The target is an alkyl hydroperoxide reductase subunit C/thiol-specific antioxidant domain-containing protein from unclassified Armatimonadota, or possibly one domain of it.

Target sequence: MRVIGVLIGSVFAYLTYNVVTLANTRGKVDPSLDFSKPRHPVTAEMAEEVKKLNLKTAKLFKLPDARGKVTNIGGAGPKPQFIYSVKKGCPCSFDAEPLMHALYKHFDGKIEFVAVTDADQKDALKWESDLRVPYSVVSNPKVEVMQEYQFPASVYCHLVDTRGVIVKRWAGYSRSYLAEMNAEMAKLLKQPVRPFDSLYAPEANTSGCSYEGYKPEFVTPN

Starting binder, a 119-residue nanobody: QVQLQESGGGLVQAGGSLRLSCAASGIDGIIFDMAWYRQTPGKQRERIAIIRLSGSTEYVDSVKGRFTISRDDAKNTMYLQMNSLIPEDTAVYYCNLPKLVGDDFKDFWGRGTQVTVSS

Computed backbone of the complex, before any changes:
């Protein structure tokens, strides 16, 4: 036991120690701490770059997921795909996961979700297991998928139809972006838009952490 | 059965502090987001604080800098430290799990705890 104020024998000092100890249990959530760093807003430039759609199709990758199951990422397939990037240790990636999970459940698995991480297989499996991700998490330490899909940072994503055509891309997530994702997925399924609860999503468009291995000068069009 | 139990409410003088706790039981999975709401008579519940699995937080302006939300995932318990209380903070405070890990994405609510701040 670190005896920080607990045993100094005054009620005020004792209460101060216990508040500080409880605050240290909660210290990572102190509102004076700037949890927006390294969180990155989606800038106007980022938003314009993803709209340009210089990448028309999602090149097919066949890679093992975190559990060793061969997973198709991109390409044509029986379901539309939502493909997004994550990064272990990135607050924006952790915060996005329950929203992506909820969006996946909202469509009852009719949209295939795939998360791609720059973590190795072991850490990808830990991410999947710890967060109970209900779809494939694919380890990609060389960031080849992110490079091809032009995902310079985590929580970039695109929606792919059954022909492998990229229907829409986002540089992050937010309440408004999740509403767009909901509408586009419903459109691909030829279903009416059902309300999706995103009240706990950030209001501001939020992006993730850069991938060290990503090389902007080697962007390859489809 | 998921159950949420708030505690730590009561009567306090203006300028004082209270610590609210919300213990969650019956959880099968990970709790991603946890939130505090408050409600005054005749008004809708107001979400005042959110804490995410990452530890990131958001607050409404009226409590920012005075209130601190935290979580202890080993105990499935959320806390709200309320400092520099003012009479306008008088309300019933509710804990909320807006989404539950596993297949159950229902909102869950505690029964509420009364906080009364006297001048």
């Amino acid at each position: 036991m670190r005896v920080i104020g607990v045993l100094i024998g005054s009620v005020f000092a004792y209460l101060t120690y216990n508040v500080v100890t409880l605050a240290n249990t909660r210290g990572k959530v102190d509102p004076s701490l700037d949890f927006s760093k390294p969180r990155h807003p989606v800038t106007a430039e980022m938003a314009e770059e993803v709209k340009k759609l210089n990448l028309k199709t999602a090149k097919l990758f066949k890679l093992p997921d975190a559990r060793g199951k061969v997973t198709n990422i991109g390409g044509a397939g029986p379901k539309p795909q939502f493909i997004y990037s994550v990064k272990k240790g990135c607050p924006c990636s952790f915060d996005a996961e329950p929203l992506m999970h909820a969006l996946y459940k909202h469509f009852d698995g009719k949209i295939e979700f795939v998360a791609v991480t720059d973590a190795d297989q072991k850490d990808a499996l830990k991410w999947e297991s710890d967060l109970r991700v209900p779809y494939s998490v694919v380890s990609n330490p060389k960031v080849e998928v992110m490079q091809e899909y032009q995902f310079p940072a985590s929580v970039y994503c695109h929606l792919v139809d059954t022909r492998g055509v990229i229907v829409k891309r986002w540089a992050g997530y937010s309440r408004s972006y999740l509403a767009e994702m909901n509408a586009e997925m419903a459109k691909l399924l030829k279903q009416p838009v059902r309300p999706f609860d995103s009240l706990y999503a950030p209001e501001a468009n939020t992006s993730g952490c850069s991938y060290e291995g990503y090389k902007p000068e080697f962007v390859t069009p489809n | 059965q998921v159950q949420l139990q708030e505690s730590g409410g009561g009567l306090v003088q203006a300028g004082g502090s209270l610590r609210l706790s919300c213990a969650a039981s019956g959880i099968d999975g990970i709790i991603f987001d946890m939130a505090w709401y408050r409600q005054t008579p005749g008004k809708q519940r107001e979400r005042i604080a959110i804490i995410r699995l990452s530890g990131s937080t958001e607050y409404v302006d009226s409590v920012k800098g005075r209130f601190t939300i935290s979580r202890d995932d080993a105990k499935n318990t959320m806390y709200l430290q309320m400092n520099s209380l003012i009479p306008e903070d008088t309300a019933v405070y509710y804990c909320n799990l807006p989404k539950l890990v596993g297949d159950d994405f229902k909102d869950f609510w505690g029964r509420g705890t009364q906080v009364t701040v006297s001048s």

The site spans helices and loops, including target F94, D95, P98, L131 and Y200. Numbering is sequential along each chain and follows no antibody scheme. All structures and binding changes here are computed predictions, not experimental observations. Each round mutates the template, the best binder so far.

## Round 1

What does P98->L in CDR3 do?

Prediction: The rank is about the same, and the template stays. Leucine keeps proline's contact with target Y200 and adds target P98. As the pose shifts, binder L100 reaches target L131 and R132, and binder D104 pairs with target K105, yet these additions bring no clear benefit.

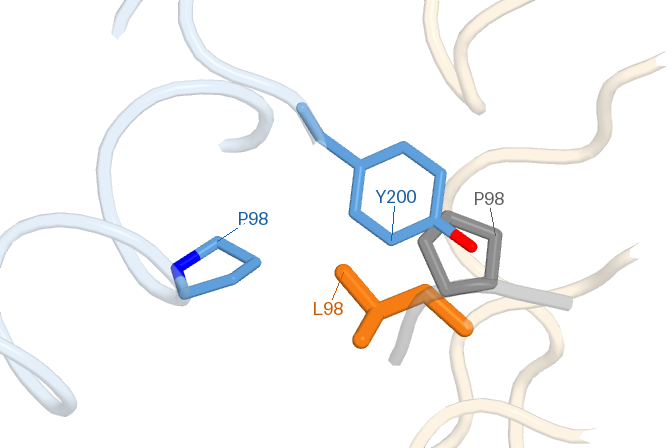
P98->L beside target P98 and Y200, with the old side chain gray, the new one orange and target residues blue. In every panel, a dashed line is a polar contact in that particular model; only those that persist from model to model count as bonds in the text.

## Round 2

How does R52->Y in CDR2 fare?

Prediction: It ranks far worse. Arginine lies against target D95 and hydrogen-bonds to the backbone of target Y200, while the tyrosine variant cannot be placed reliably. A flexible, positive side chain may suit this acidic neighbor better than a ring.

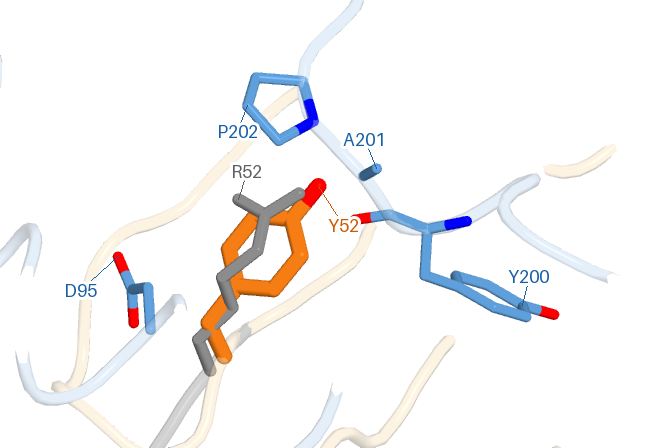
R52->Y overlaid on the template pose near target D95, Y200 and P202.

## Round 3

What follows from P98->M/V101->Y/F105->N in CDR3?

Prediction: The predicted effect is strongly negative, with no dependable pose. In the template, binder P98 touches target Y200, binder V101 has no steady partner, and binder F105 rests on target H101, A102 and K105. Losing that ring is a plausible cause, but no mutation is isolated.

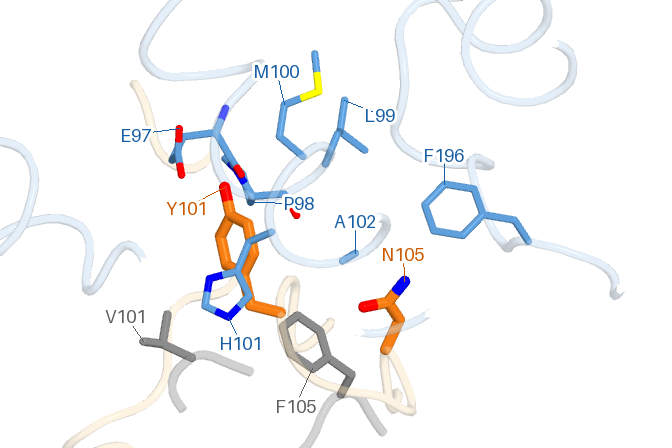
F105->N/V101->Y overlaid on the template pose near target P98, H101 and A102.

## Round 4

Does D33->G in CDR1 change the rank?

Prediction: It ranks better and becomes the template. Both residues only graze target Y200, but the pose shifts so that binder A35 meets that tyrosine, while binder F32 leaves target L131. Removing a charged side chain may let the aromatic ring settle closer.

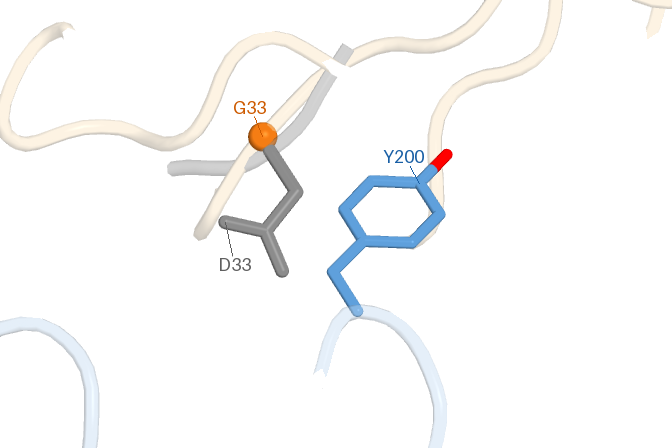
D33->G beside target Y200.

## Round 5

What happens with G29->W/I50->A/S54->Y across CDR1 and CDR2?

Prediction: The combination is predicted to destabilize the complex greatly, and its pose is uncertain. Binder G29 originally brushes target R132, I50 rests on target Y200, and S54 hydrogen-bonds to target D95 beside F35 and P91. Crowding by the new rings or lost packing from isoleucine could each contribute.

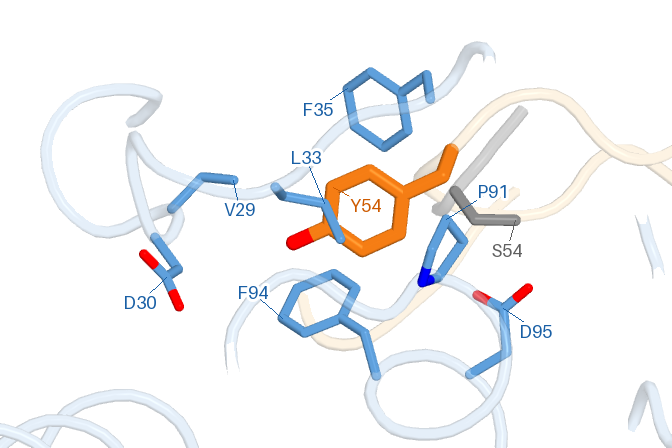
S54->Y overlaid on the template pose near target F35, P91 and D95.

## Round 6

Where does I30->S/M34->I/I50->E rank?

Prediction: It ranks far lower, without a credible pose. Binder M34 hardly reaches the target, but I30 and I50 cover target L131 and Y200, respectively. Polar replacements probably suit these hydrophobic partners poorly, although the three effects cannot be separated.

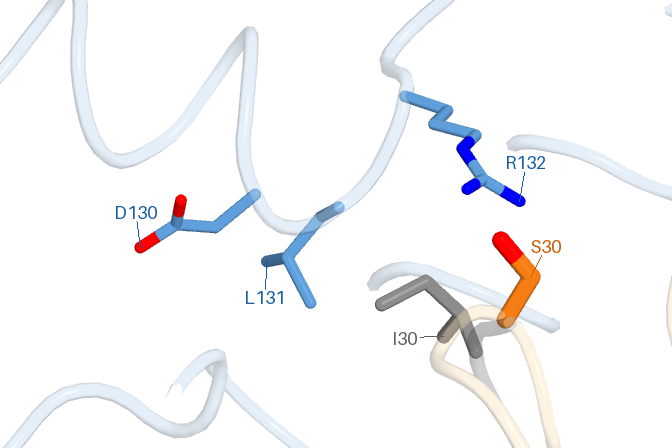
I30->S overlaid on the template pose near target D130, L131 and R132.

## Round 7

What is the effect of I30->K/R52->K/L53->K?

Prediction: The variant is far inferior by the score, and its placement is unresolved. In the template, binder I30 and L53 meet target L131 and F94, while binder R52 lies along target D95, Y200 and P202. Lysine adds charge at two hydrophobic contacts and lacks arginine's flat hydrogen-bonding group, any of which may matter.

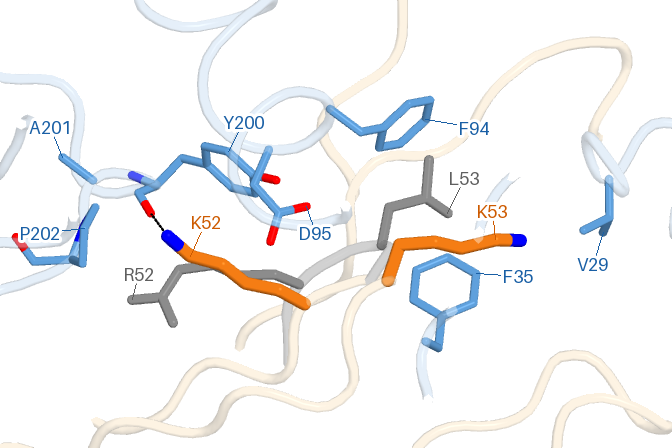
R52->K/L53->K near target F94, D95 and Y200.

## Round 8

How does G33->L in CDR1 compare with the template?

Prediction: It ranks worse. Leucine contacts target Y200 more fully than glycine does, but that tyrosine loses its packing with binder A35 and its hydrogen bond to binder N96. The added bulk seems to displace more useful interactions.

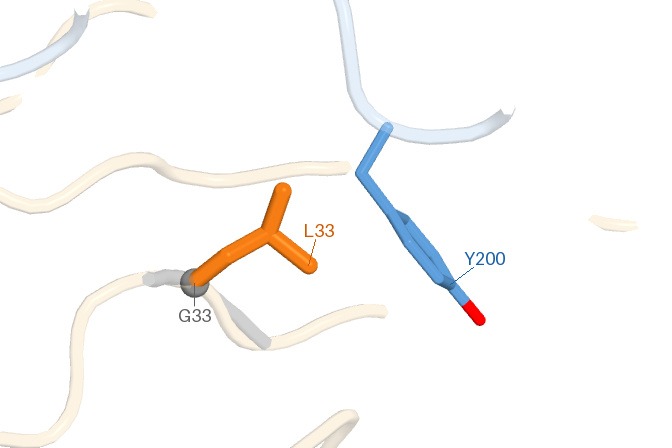
G33->L beside target Y200.

## Round 9

What does R52->W in CDR2 do?

Prediction: Its predicted effect is large and negative. Tryptophan keeps the hydrogen bond to the target Y200 backbone and escapes the like charge of target R175, but gives up packing on target D95 and Y200. The shifted pose also separates binder I30 from target L131. The backbone bond alone appears insufficient.

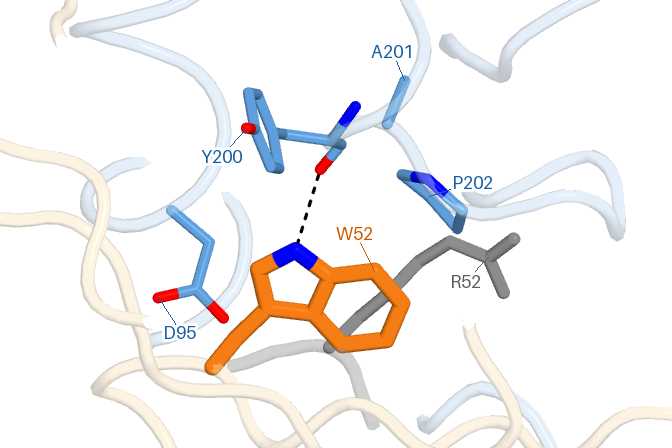
R52->W among target D95, Y200, A201 and P202.

## Round 10

How does F32->Y/N96->M/D103->T fare?

Prediction: The rank is essentially unchanged despite a different pose, so the template stays. Binder Y32 retains target P98 but not L199, binder M96 trades hydrogen bonds to target Y200 for packing on target L199, and binder T103 touches target K105 without the former salt bridge. Gains and losses may cancel.

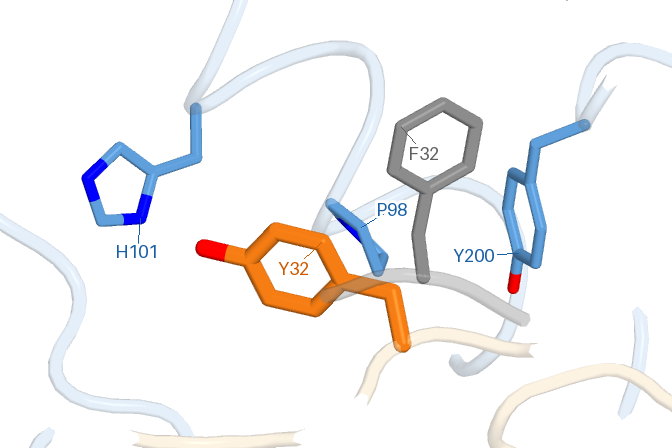
F32->Y near target P98, H101 and Y200.

## Round 11

What follows from I50->Q in CDR2?

Prediction: This mutation is predicted to destabilize the complex. Glutamine replaces packing on target Y200 with a hydrogen bond to its backbone. Binder A35 also loses that tyrosine, and binder I30 moves from target L131 to P98 and H101. Position 50 appears to need hydrophobic bulk, consistent with the alanine and glutamate combinations.

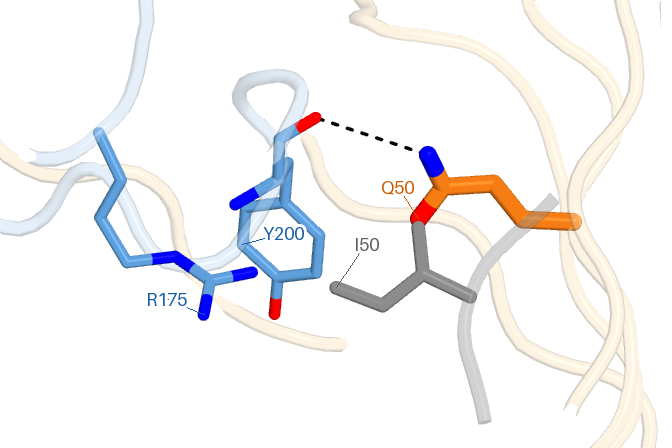
I50->Q near target R175 and Y200.

## Round 12

Where does G29->S/F32->M/P98->L rank?

Prediction: It ranks higher, and all three mutations enter the template. Binder S29 still only skims target R132, and binder L98 keeps target Y200. Binder M32 retains target P98 and exchanges target L199 for L99 and Y200, while framework R47 picks up target L199. Methionine's flexibility may help, but no single mutation can take credit, even though P98->L alone is neutral in the starting binder.

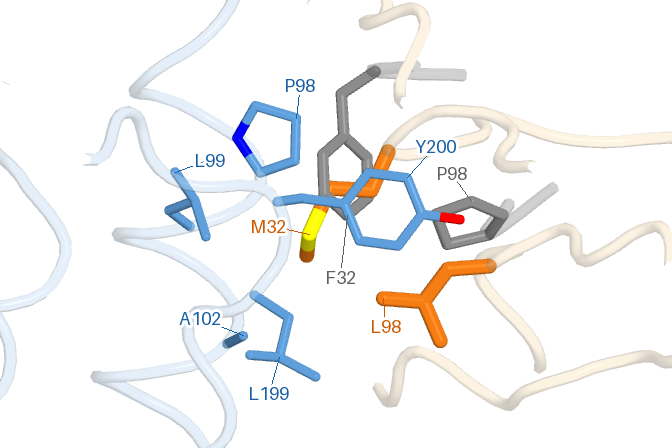
F32->M/P98->L near target P98, L99, L199 and Y200.

## Round 13

What happens with L100->I in CDR3?

Prediction: It is inferior by the score. Isoleucine keeps target R132 but loses target H101, and the shift costs binder I30 and M32 some packing. Branching closer to the backbone may fit this surface less well.

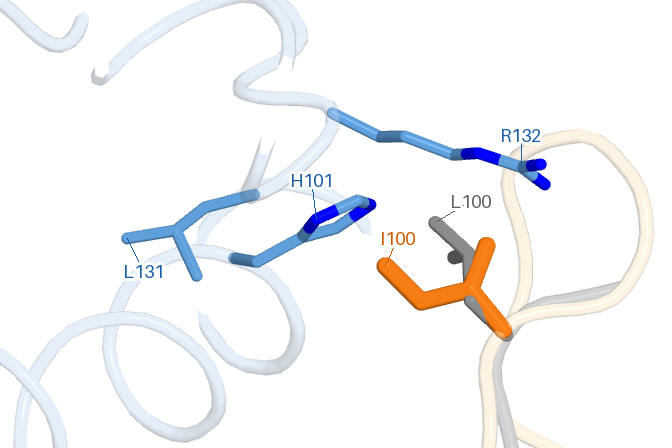
L100->I near target H101, L131 and R132.

## Round 14

What is the effect of G33->E in CDR1?

Prediction: The design ranks far lower. Like glycine, glutamate scarcely meets target Y200, so local contacts explain little. Elsewhere, binder S56 loses its hydrogen bond to target D95, and binder E58 its salt bridge to target R175. Added size and charge may force this rearrangement.

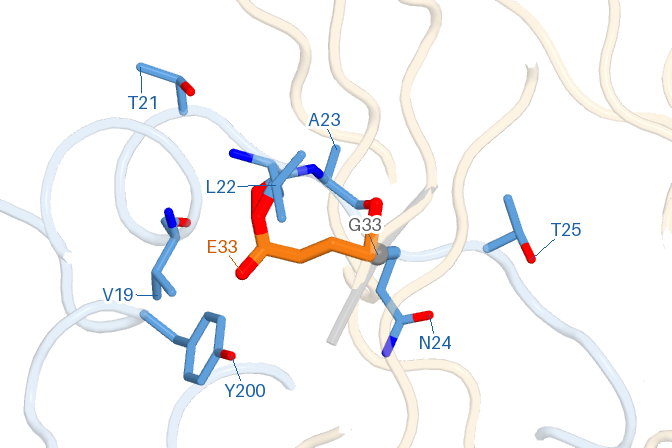
G33->E with target T21, L22, A23 and Y200.

## Round 15

Does L97->A in CDR3 change the rank?

Prediction: The predicted effect is roughly neutral, and the template stays. Leucine only brushes target Y200, and alanine has no lasting contact. Among other shifts, binder L100 replaces I30 on target L131, suggesting offsetting changes around a peripheral side chain.

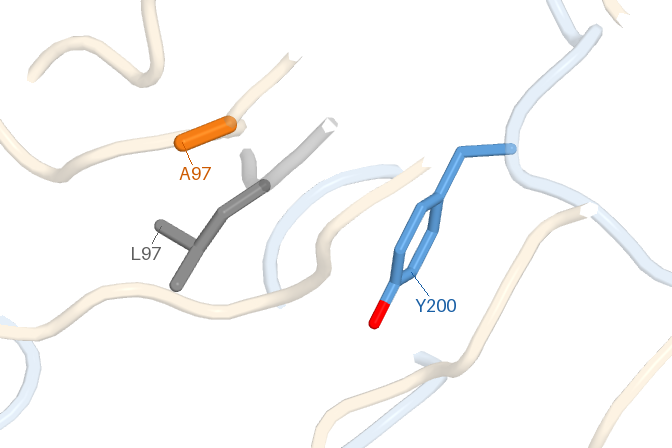
L97->A near target Y200.

## Round 16

How does L53->F in CDR2 compare with the template?

Prediction: It is superior by the score and is carried forward. Leucine touches target T25 and F94. Phenylalanine leaves T25, keeps F94 and reaches target R26, L33, F35 and P91, while its backbone hydrogen-bonds to target D95. The ring seems to fill a mostly hydrophobic pocket. Binder M32 also moves from target L99 and Y200 toward F94 and L131.

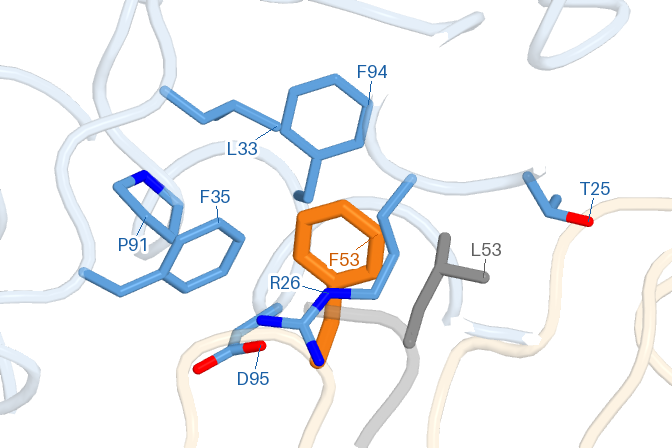
L53->F among target R26, L33, F35, P91, F94 and D95.

## What the target wants

The best design carries G29->S/F32->M/D33->G/L53->F/P98->L. It ranks far better than the start and has a confidently predicted interface.

Final sequence: QVQLQESGGGLVQAGGSLRLSCAASGIDSIIMGMAWYRQTPGKQRERIAIIRFSGSTEYVDSVKGRFTISRDDAKNTMYLQMNSLIPEDTAVYYCNLLKLVGDDFKDFWGRGTQVTVSS

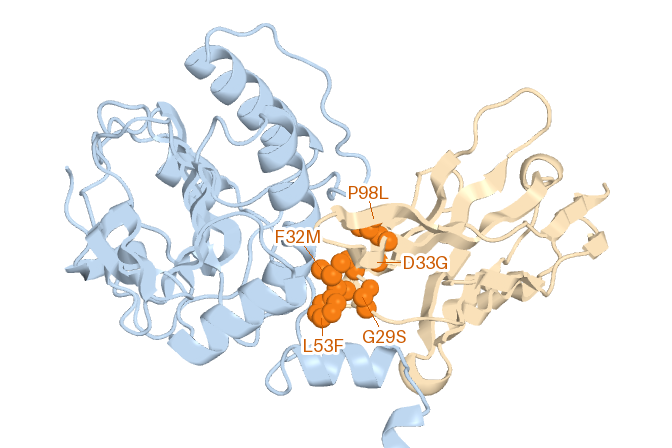
The final complex, with the target pale blue, the binder pale orange and mutated side chains as orange spheres.

The predictions favor hydrophobic packing around target Y200, supplied by binder I50 and L98, with glycine at binder position 33 apparently leaving room. In CDR2, they favor arginine at 52, spanning target D95 and the Y200 backbone, and an aromatic ring at 53 against target F35, P91 and F94.

In the modelled complex, nonpolar binder I30, M32, L100 and F105 cover the patch around target P98 and L131. Binder S54 hydrogen-bonds to target D95, and the acidic binder residues E58, D73 and D103/D104 pair with target R26, R175 or K105, though no round isolates their value.

The predictions disfavor bulk or negative charge at binder position 33, aromatic rings at 52, polar replacements at 50 and isoleucine at 100. Extra contacts alone do not ensure a higher rank, especially when the shifted pose gives up others.